# Designing a minibinder for a SnoaL-like domain-containing protein

The target was a SnoaL-like domain-containing protein from Methanoregulaceae.

Target sequence: MALTGEQTDEVFEMLDLYAKYYRDKNYEKLLSITSKGISGFGSGPDEIVADYSGFKESVARDLSQAERVEITFYVFHVDGTMPCAWVTAFCIFDVVIDGEHVPMQGRMTALLRNTGSRWLFEQIHFSMPNVEQGWGESFPGAEE

Starting binder: SDEEDRAFELLKKLAKATQRAKTPEEFIERMRKVLEKSDNKEYADELIKALDRLAEKDPPQAELVQAFVDALVRILREVAR

Modelled complex:
């Protein structure tokens, strides 16, 4: 039904590691906390993580296009039923390109699965609000 | 710049302080504690004012977090310019 306090702490630690490995550009350690069955989406139109190979390519691209990628999570929901946990958060990306900070705001959901000895990211979805939708609009183009 | 780095470090402190907040009230209190002790008084005072206005509306935690993150990003973009 719900995670214990210890399990919740472990899930938060995984988010810390995810952000740390992106900041450190530690490709191998980032992959080590990711399930071979991972799928998901990034925020860009071509960021479809259909499988583990797609995840590897996505991370490699991110790390190659920026001098630094720092992710800060503002989590507002953590829940789960073992062996699964899920997280909902806002996030801020501090991306440095050509020495210039490019702060970006996003949303993140993640599912983690415990193997019995550790947590792995099983699904990750990053998105941004649709700029064509105003407050209170469920669909863009209401005035068209 | 040194100011940009300090701003992003403040953002990290805010995120860590609030990770385990269980209620909107606890989230607000943890944010306030970090902001009141910040060496970045100019940005901290501005964020405290924004936080006080949000607290008056008694919002759900998700809306509180979103509004505060929006405010932080706007400030970070101003610093980066």
């Amino acid at each position: 039904m719900a995670l214990t306090g210890e399990q919740t702490d472990e899930v938060f630690e995984m988010l810390d590691l995810y952000a740390k490995y992106y900041r450190d550009k530690n490709y191998e350690k980032l992959l080590s906390i990711t399930s071979k069955g991972i799928s998901g989406f990034g925020s860009g139109p071509d960021e479809i993580v259909a499988d583990y190979s797609g995840f590897k390519e996505s991370v490699a691209r991110d790390l190659s296009q920026a001098e630094r990628v720092e992710i800060t999570f503002y989590v507002f929901h953590v829940d789960g039923t073992m062996p699964c946990a899920w997280v909902t958060a806002f996030c801020i990306f501090d991306v440095v390109i050509d020495g210039e900070h490019v702060p970006m705001q996003g949303r993140m959901t993640a599912l983690l699965r415990n193997t019995g000895s550790r947590w792995l990211f099983e699904q990750i979805h990053f998105s941004m609000p649709n700029v064509e939708q105003g407050w209170g609009e469920s669909f863009p183009g209401a005035e068209e | 710049s040194d100011e940009e780095d300090r701003a992003f470090e403040l953002l990290k402190k805010l995120a860590k302080a609030t990770q385990r907040a269980k209620t909107p009230e606890e989230f607000i209190e943890r944010m306030r504690k970090v902001l009141e002790k910040s060496d970045n008084k100019e940005y901290a005072d501005e964020l405290i004012k924004a936080l006080d206005r949000l607290a008056e509306k008694d919002p759900p935690q998700a809306e509180l977090v979103q509004a505060f993150v929006d405010a932080l990003v706007r400030i970070l973009r101003e610093v980066a310019r």

All structures and outcomes were computed rather than measured, with each change judged by its predicted effect on the interface.

## L11M

L11M left predicted binding about as it was. In the binder's first helix, methionine lay against target T72, Y74 and I92, as leucine had, and kept the backbone hydrogen bond to Y74. The two similarly sized hydrophobic side chains seemed interchangeable here. The starting design remained the template, the best design so far.

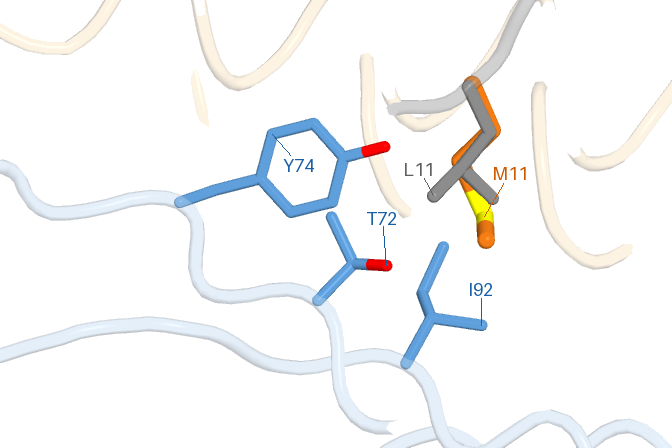
L11M is shown with target T72, Y74 and I92, with the old side chain in gray, the new one in orange and target residues in blue. Here and below, any dashes link polar atoms that lie close in one sampled model; the discussion ignores those that don't recur across predictions.

## D70G/L72F

With D70G/L72F applied, predicted binding stayed flat, and the template stood. In the binder's fourth helix, glycine gave up the aspartate's hydrogen bond to target Q105, while phenylalanine lost the leucine's contacts with target Y74 and I92. Neither set of contacts appeared essential.

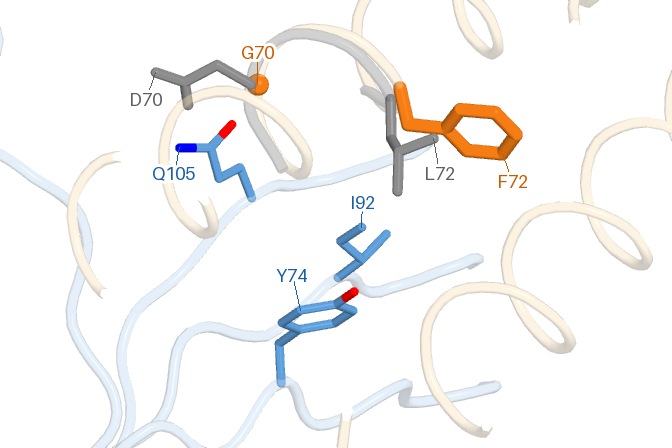
D70G and L72F are shown with target Y74, I92 and Q105.

## E4Y

E4Y made the binder's predicted hold far tighter. Near the start of the first helix, glutamate had rested against target H101. Tyrosine kept that contact and also reached target D94, hydrogen-bonding to it. Replacing a negative charge with a ring that can donate a hydrogen bond plausibly suited this acidic neighbor. This candidate became the template.

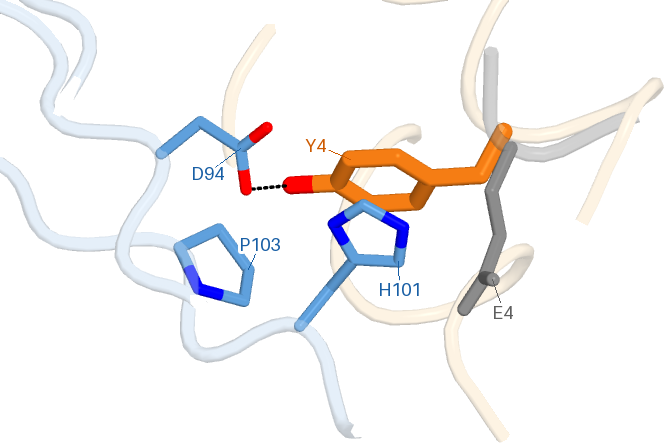
E4Y is shown with target D94, H101 and P103.

## D70E

D70E did little to predicted binding and was not kept. The longer acid only grazed target Q105, where aspartate had formed a hydrogen bond, again suggesting that this bond contributed little.

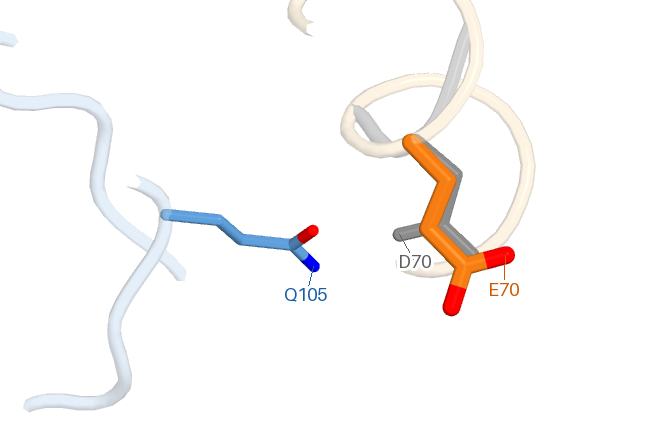
D70E is shown with target Q105.

## D70I

Predicted binding also stayed level with D70I. Isoleucine traded the hydrogen bond to target Q105 for a nonpolar contact with target W135. The position evidently tolerated a hydrophobic side chain, but the template kept D70.

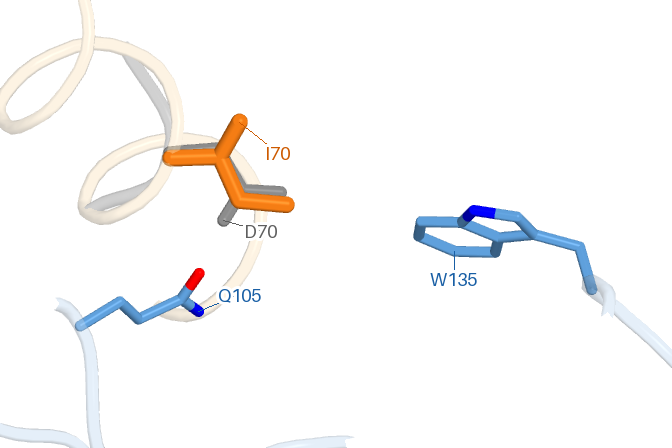
D70I is shown with target Q105 and W135.

## D5Y/Q66I

D5Y/Q66I loosened the modelled hold and was dropped. Binder D5 had only brushed target H101, and tyrosine found no lasting partner. In the fourth helix, isoleucine met target F90 as glutamine had. Farther along, binder L72 lost target I92 and binder R77 lost target P103. That helix may have sat less well, though either change could have been responsible.

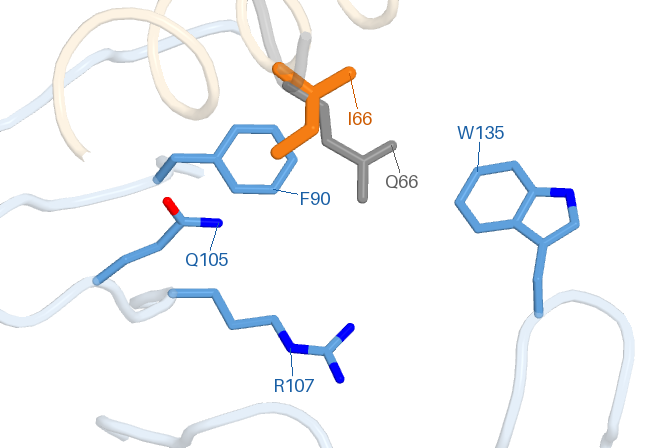
Q66I is shown with target F90, Q105, R107 and W135.

## A62R/V65I

A62R/V65I weakened predicted binding, so the template stood. Early in the fourth helix, alanine had fitted against target F76, whereas arginine only skimmed F76 and F90. Isoleucine extended the valine's contact with target F90 to Y74 and F76. A long, charged side chain may have suited this aromatic patch poorly, but the two changes were not tested apart.

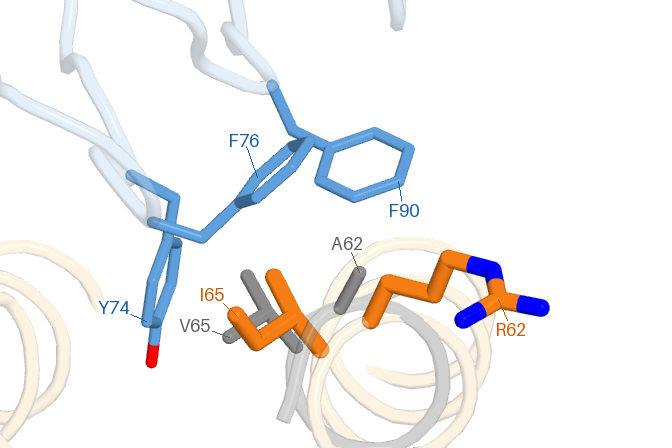
A62R and V65I are shown with target Y74, F76 and F90.

## F8L/Q19R

With F8L/Q19R, predicted binding went up. In the first helix, leucine stayed against target D94 but gave up the phenylalanine's contact with target E70. Arginine kept the glutamine's contact with target F12 and formed a salt bridge with target D16, while binder K16 lost its own bridge to that residue. Arginine's long stem and positive tip plausibly matched a ring beside an acid, although the gain belonged to the pair. Both changes entered the template.

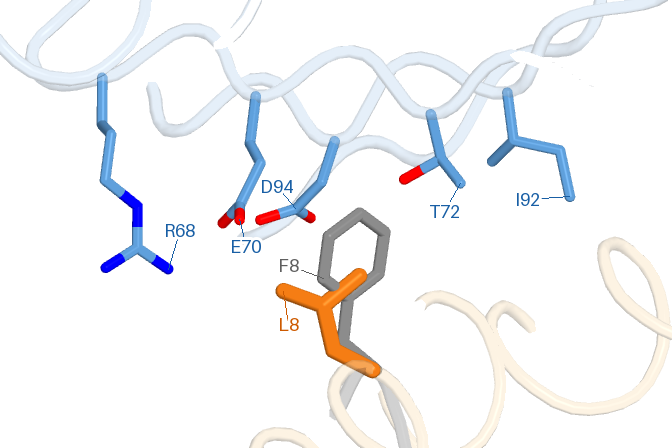
F8L is shown with target R68, E70, T72, I92 and D94.

## D39E/E56A/L72A

D39E/E56A/L72A tightened the predicted hold. Binder positions 39, in a loop, and 56, in the third helix, had no consistent target contact before or after. Alanine at 72 lost the leucine's contact with target Y74 and scarcely reached I92.

Elsewhere, binder L14 and M31 came against target Y74, and binder D5 formed a salt bridge with target R68. The smaller residue at 72 may have let the helices settle around Y74, but no candidate isolated it. All three changes were carried forward.

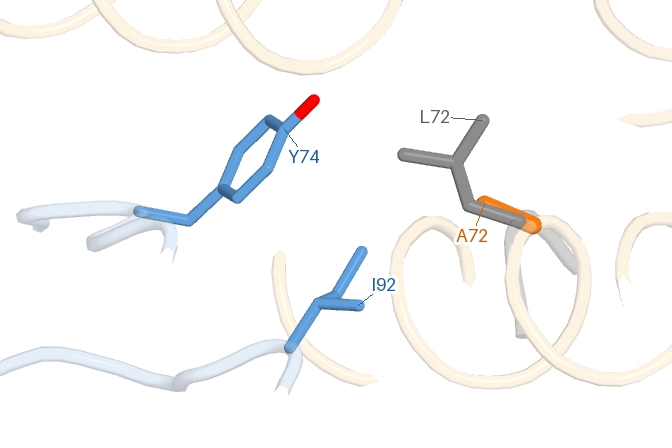
L72A is shown with target Y74 and I92.

## R20Y

R20Y left predicted binding essentially unchanged. From the loop after the binder's first helix, arginine had made a salt bridge with target D9, hydrogen-bonded to the backbone of G5 and touched T8 and F12. Tyrosine kept the F12 contact and hydrogen-bonded to D9, which apparently sufficed. The template retained R20.

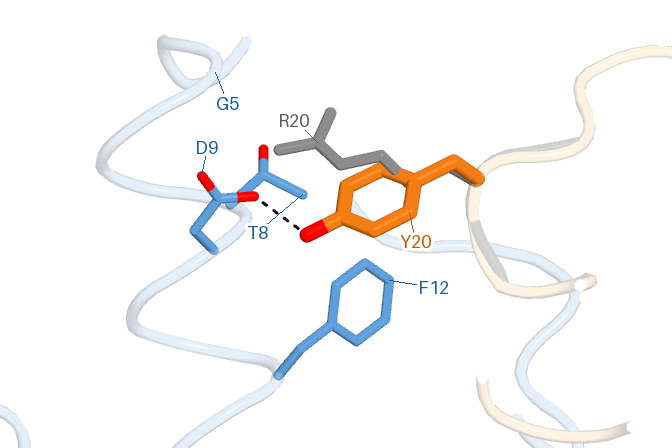
R20Y is shown with target G5, T8, D9 and F12.

## L11V/K16Q

Predicted binding went down with L11V/K16Q, and neither change was kept. Valine preserved the backbone hydrogen bond to target Y74 and leaned on that residue, but no longer reached I92. Glutamine gained a hydrogen bond to target D16, which lysine had hardly contacted. Binder D5, M31 and V73 lost their respective contacts with target R68, Y74 and P103. Shortening residue 11 may have unsettled the fit.

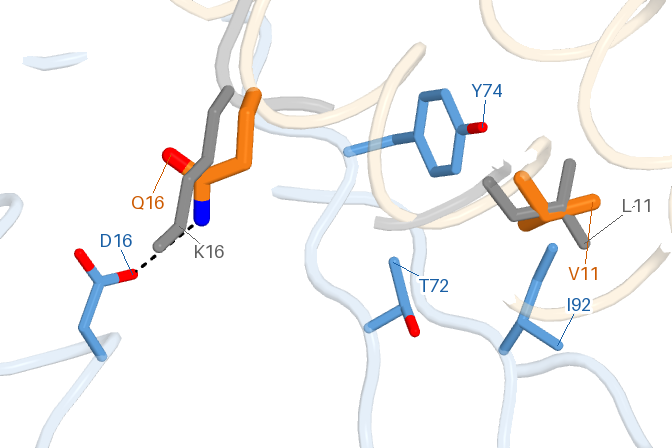
L11V and K16Q are shown with target D16, T72, Y74 and I92.

## L8K/L11A/M31L

L8K/L11A/M31L gave a looser predicted hold and was set aside. Lysine formed salt bridges with target E70 and D94, where leucine had simply touched D94. However, alanine at 11 lost target I92, and leucine at 31, in the second helix, lost the methionine's contact with target Y74. Binder L14 also left Y74, and the D5 bridge to target R68 disappeared. The new charge pairs apparently could not offset the lost hydrophobic packing.

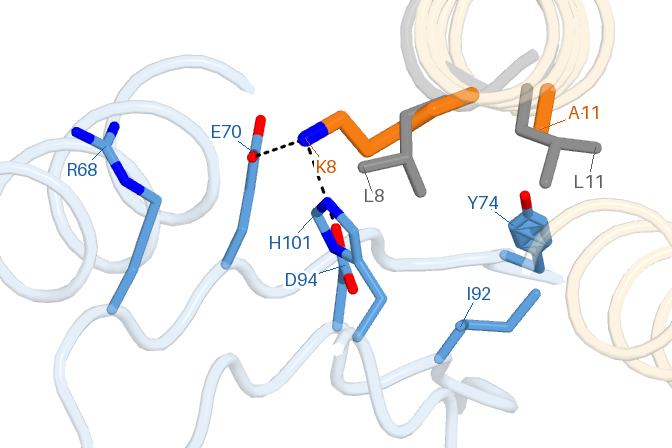
L8K and L11A are shown with target R68, E70, Y74, I92, D94 and H101.

## L14M

L14M had little effect on predicted binding, and the template kept leucine. Both side chains reached target Y74 from the first helix, suggesting that either could supply a hydrophobic surface for the ring.

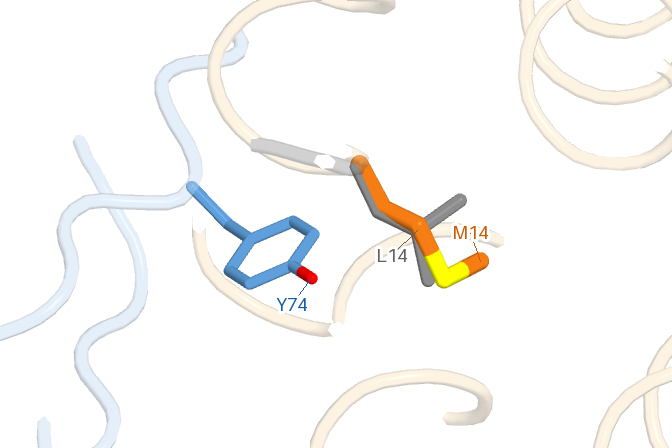
L14M is shown with target Y74.

## K16H/Q66T

With K16H/Q66T, predicted binding fell sharply, so the template stood. Histidine, like lysine, was only marginally in contact with target D16. Threonine still met target F90, and binder V69 gained a contact with target Q105. These contacts did not explain the drop. Both replacements tried at 66 were beta-branched, a shape that helices tend to disfavor, but neither was tested alone.

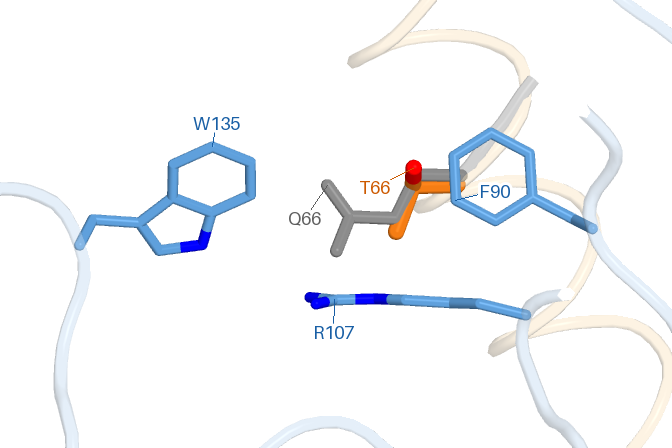
Q66T is shown with target F90, R107 and W135.

## L8V/V65A/A72S

L8V/V65A/A72S left the modelled hold far looser and was discarded. Valine at 8 only grazed target E70 and D94, losing the leucine's firmer contact with D94. Alanine at 65 still met target F90, and serine at 72 stayed at the fringe of target I92. Binder M31 lost target Y74, and binder V73 lost target P103 and M104. Trimming two hydrophobic side chains while adding a polar one may have undermined the packing.

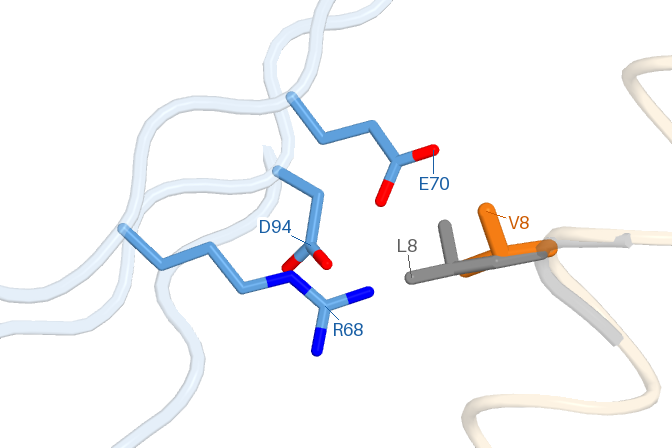
L8V is shown with target R68, E70 and D94.

## R19L

R19L greatly weakened predicted binding, and arginine stayed. Leucine touched target F12 and V75 but could not form the salt bridge with D16. Binder L14 and M31 also left target Y74, and binder D5 lost its bridge to target R68. Arginine therefore seemed to help position the binder well beyond its own site.

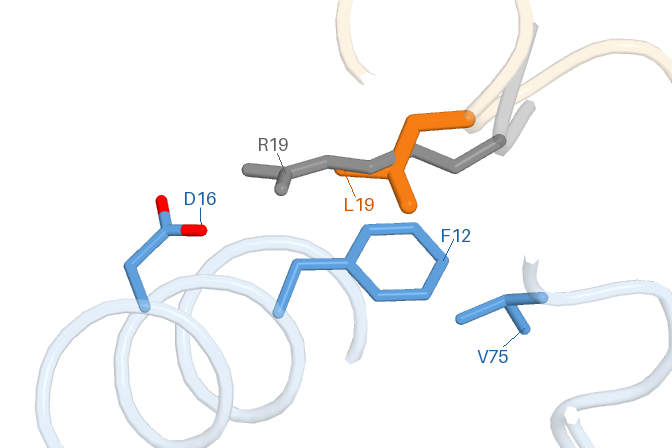
R19L is shown with target F12, D16 and V75.

## R19K

Predicted binding declined with R19K, though less steeply, and the template was unchanged. Lysine preserved both the contact with target F12 and the salt bridge with D16, yet binder L14 lost target Y74. Charge alone was apparently insufficient, and arginine's broad, flat tip may have set the geometry better.

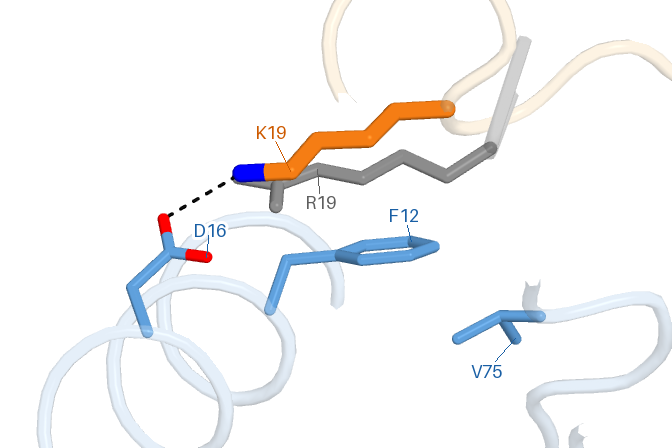
R19K is shown with target F12, D16 and V75.

## Y4V/D70W

Y4V/D70W tightened the predicted hold. Valine kept the contact with target H101 but gave up the tyrosine's contact and hydrogen bond with D94. Tryptophan replaced the aspartate's hydrogen bond to target Q105 with a broad contact across F90, Q105 and P129, and binder A80 came against target P103. The large ring plausibly covered surface that smaller residues had missed, although it was not tested alone. This candidate became the template.

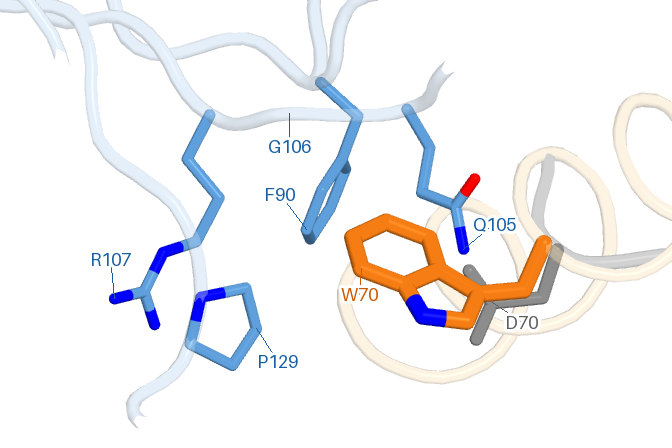
D70W is shown with target F90, Q105, G106, R107 and P129.

## R19W/V73F

R19W/V73F weakened predicted binding severely and was not kept. Tryptophan retained the contact with target F12 but lost the salt bridge with D16. Phenylalanine still met target P103, M104 and Q105, but not I92, which valine had reached. Binder L11 also lost target I92, and binder L14 lost target Y74. The missing bridge echoed R19L, though the added bulk at 73 may have contributed.

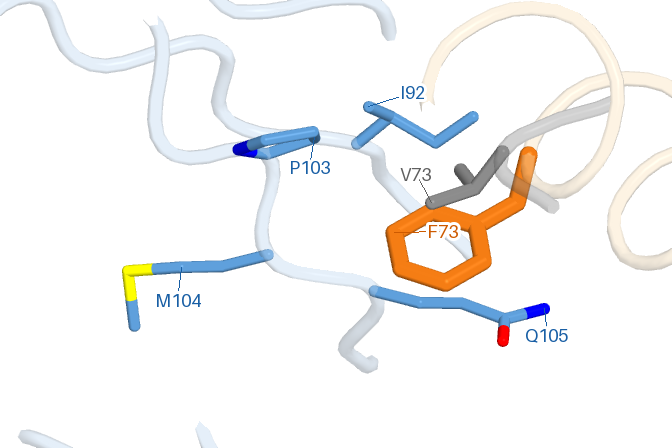
V73F is shown with target I92, P103, M104 and Q105.

## The final design

The best design was the Y4V/D70W candidate, which differed from the start by E4V/F8L/Q19R/D39E/E56A/D70W/L72A. It was predicted to bind far better than the starting binder, with a confidently modelled interface.

Final binder: SDEVDRALELLKKLAKATRRAKTPEEFIERMRKVLEKSENKEYADELIKALDRLAAKDPPQAELVQAFVWAAVRILREVAR

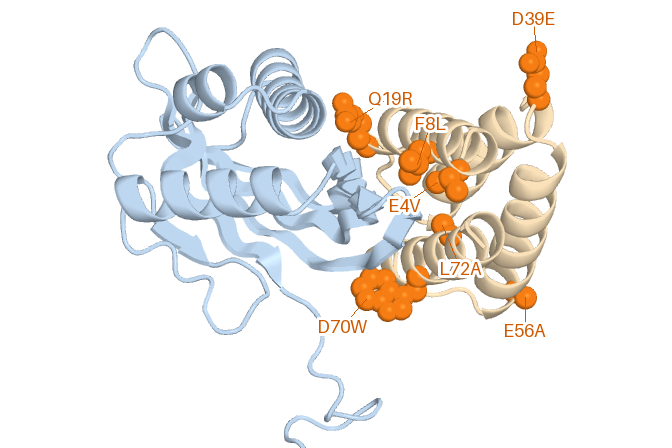
The whole final complex is shown with the target in pale blue, the binder in pale orange and the side chains that differ from the start as orange spheres.

## What this target wants from a binder

The predictions favored hydrophobic cover over the target's strands. Binder L11, L14, A15, M31, F68 and V69 gathered around target Y74 and I92, with leucine or methionine serving equally at 11 and 14. Binder A62, V65 and Q66 covered target F76 and F90, while V73, L76, R77 and A80 lay along P103. The best design paired tryptophan at 70 with alanine at 72, although each arrived alongside other changes.

At the target's helix, the predictions favored arginine at binder position 19, against F12 and paired with D16. Position 20 accepted arginine or tyrosine, each offering a polar partner to target D9. Near target D94 and H101, they favored uncharged residues, with leucine at 8 and tyrosine or, alongside W70, valine at 4.

The clearest things to avoid were replacing R19, even with lysine, and returning to glutamate at 4. Shorter side chains at 11, beta-branched ones at 66, arginine at 62 and phenylalanine at 73 also warranted caution, though each was tried only in combination. Added salt bridges or hydrogen bonds did not rescue predicted binding when packing around target Y74 and I92 was lost.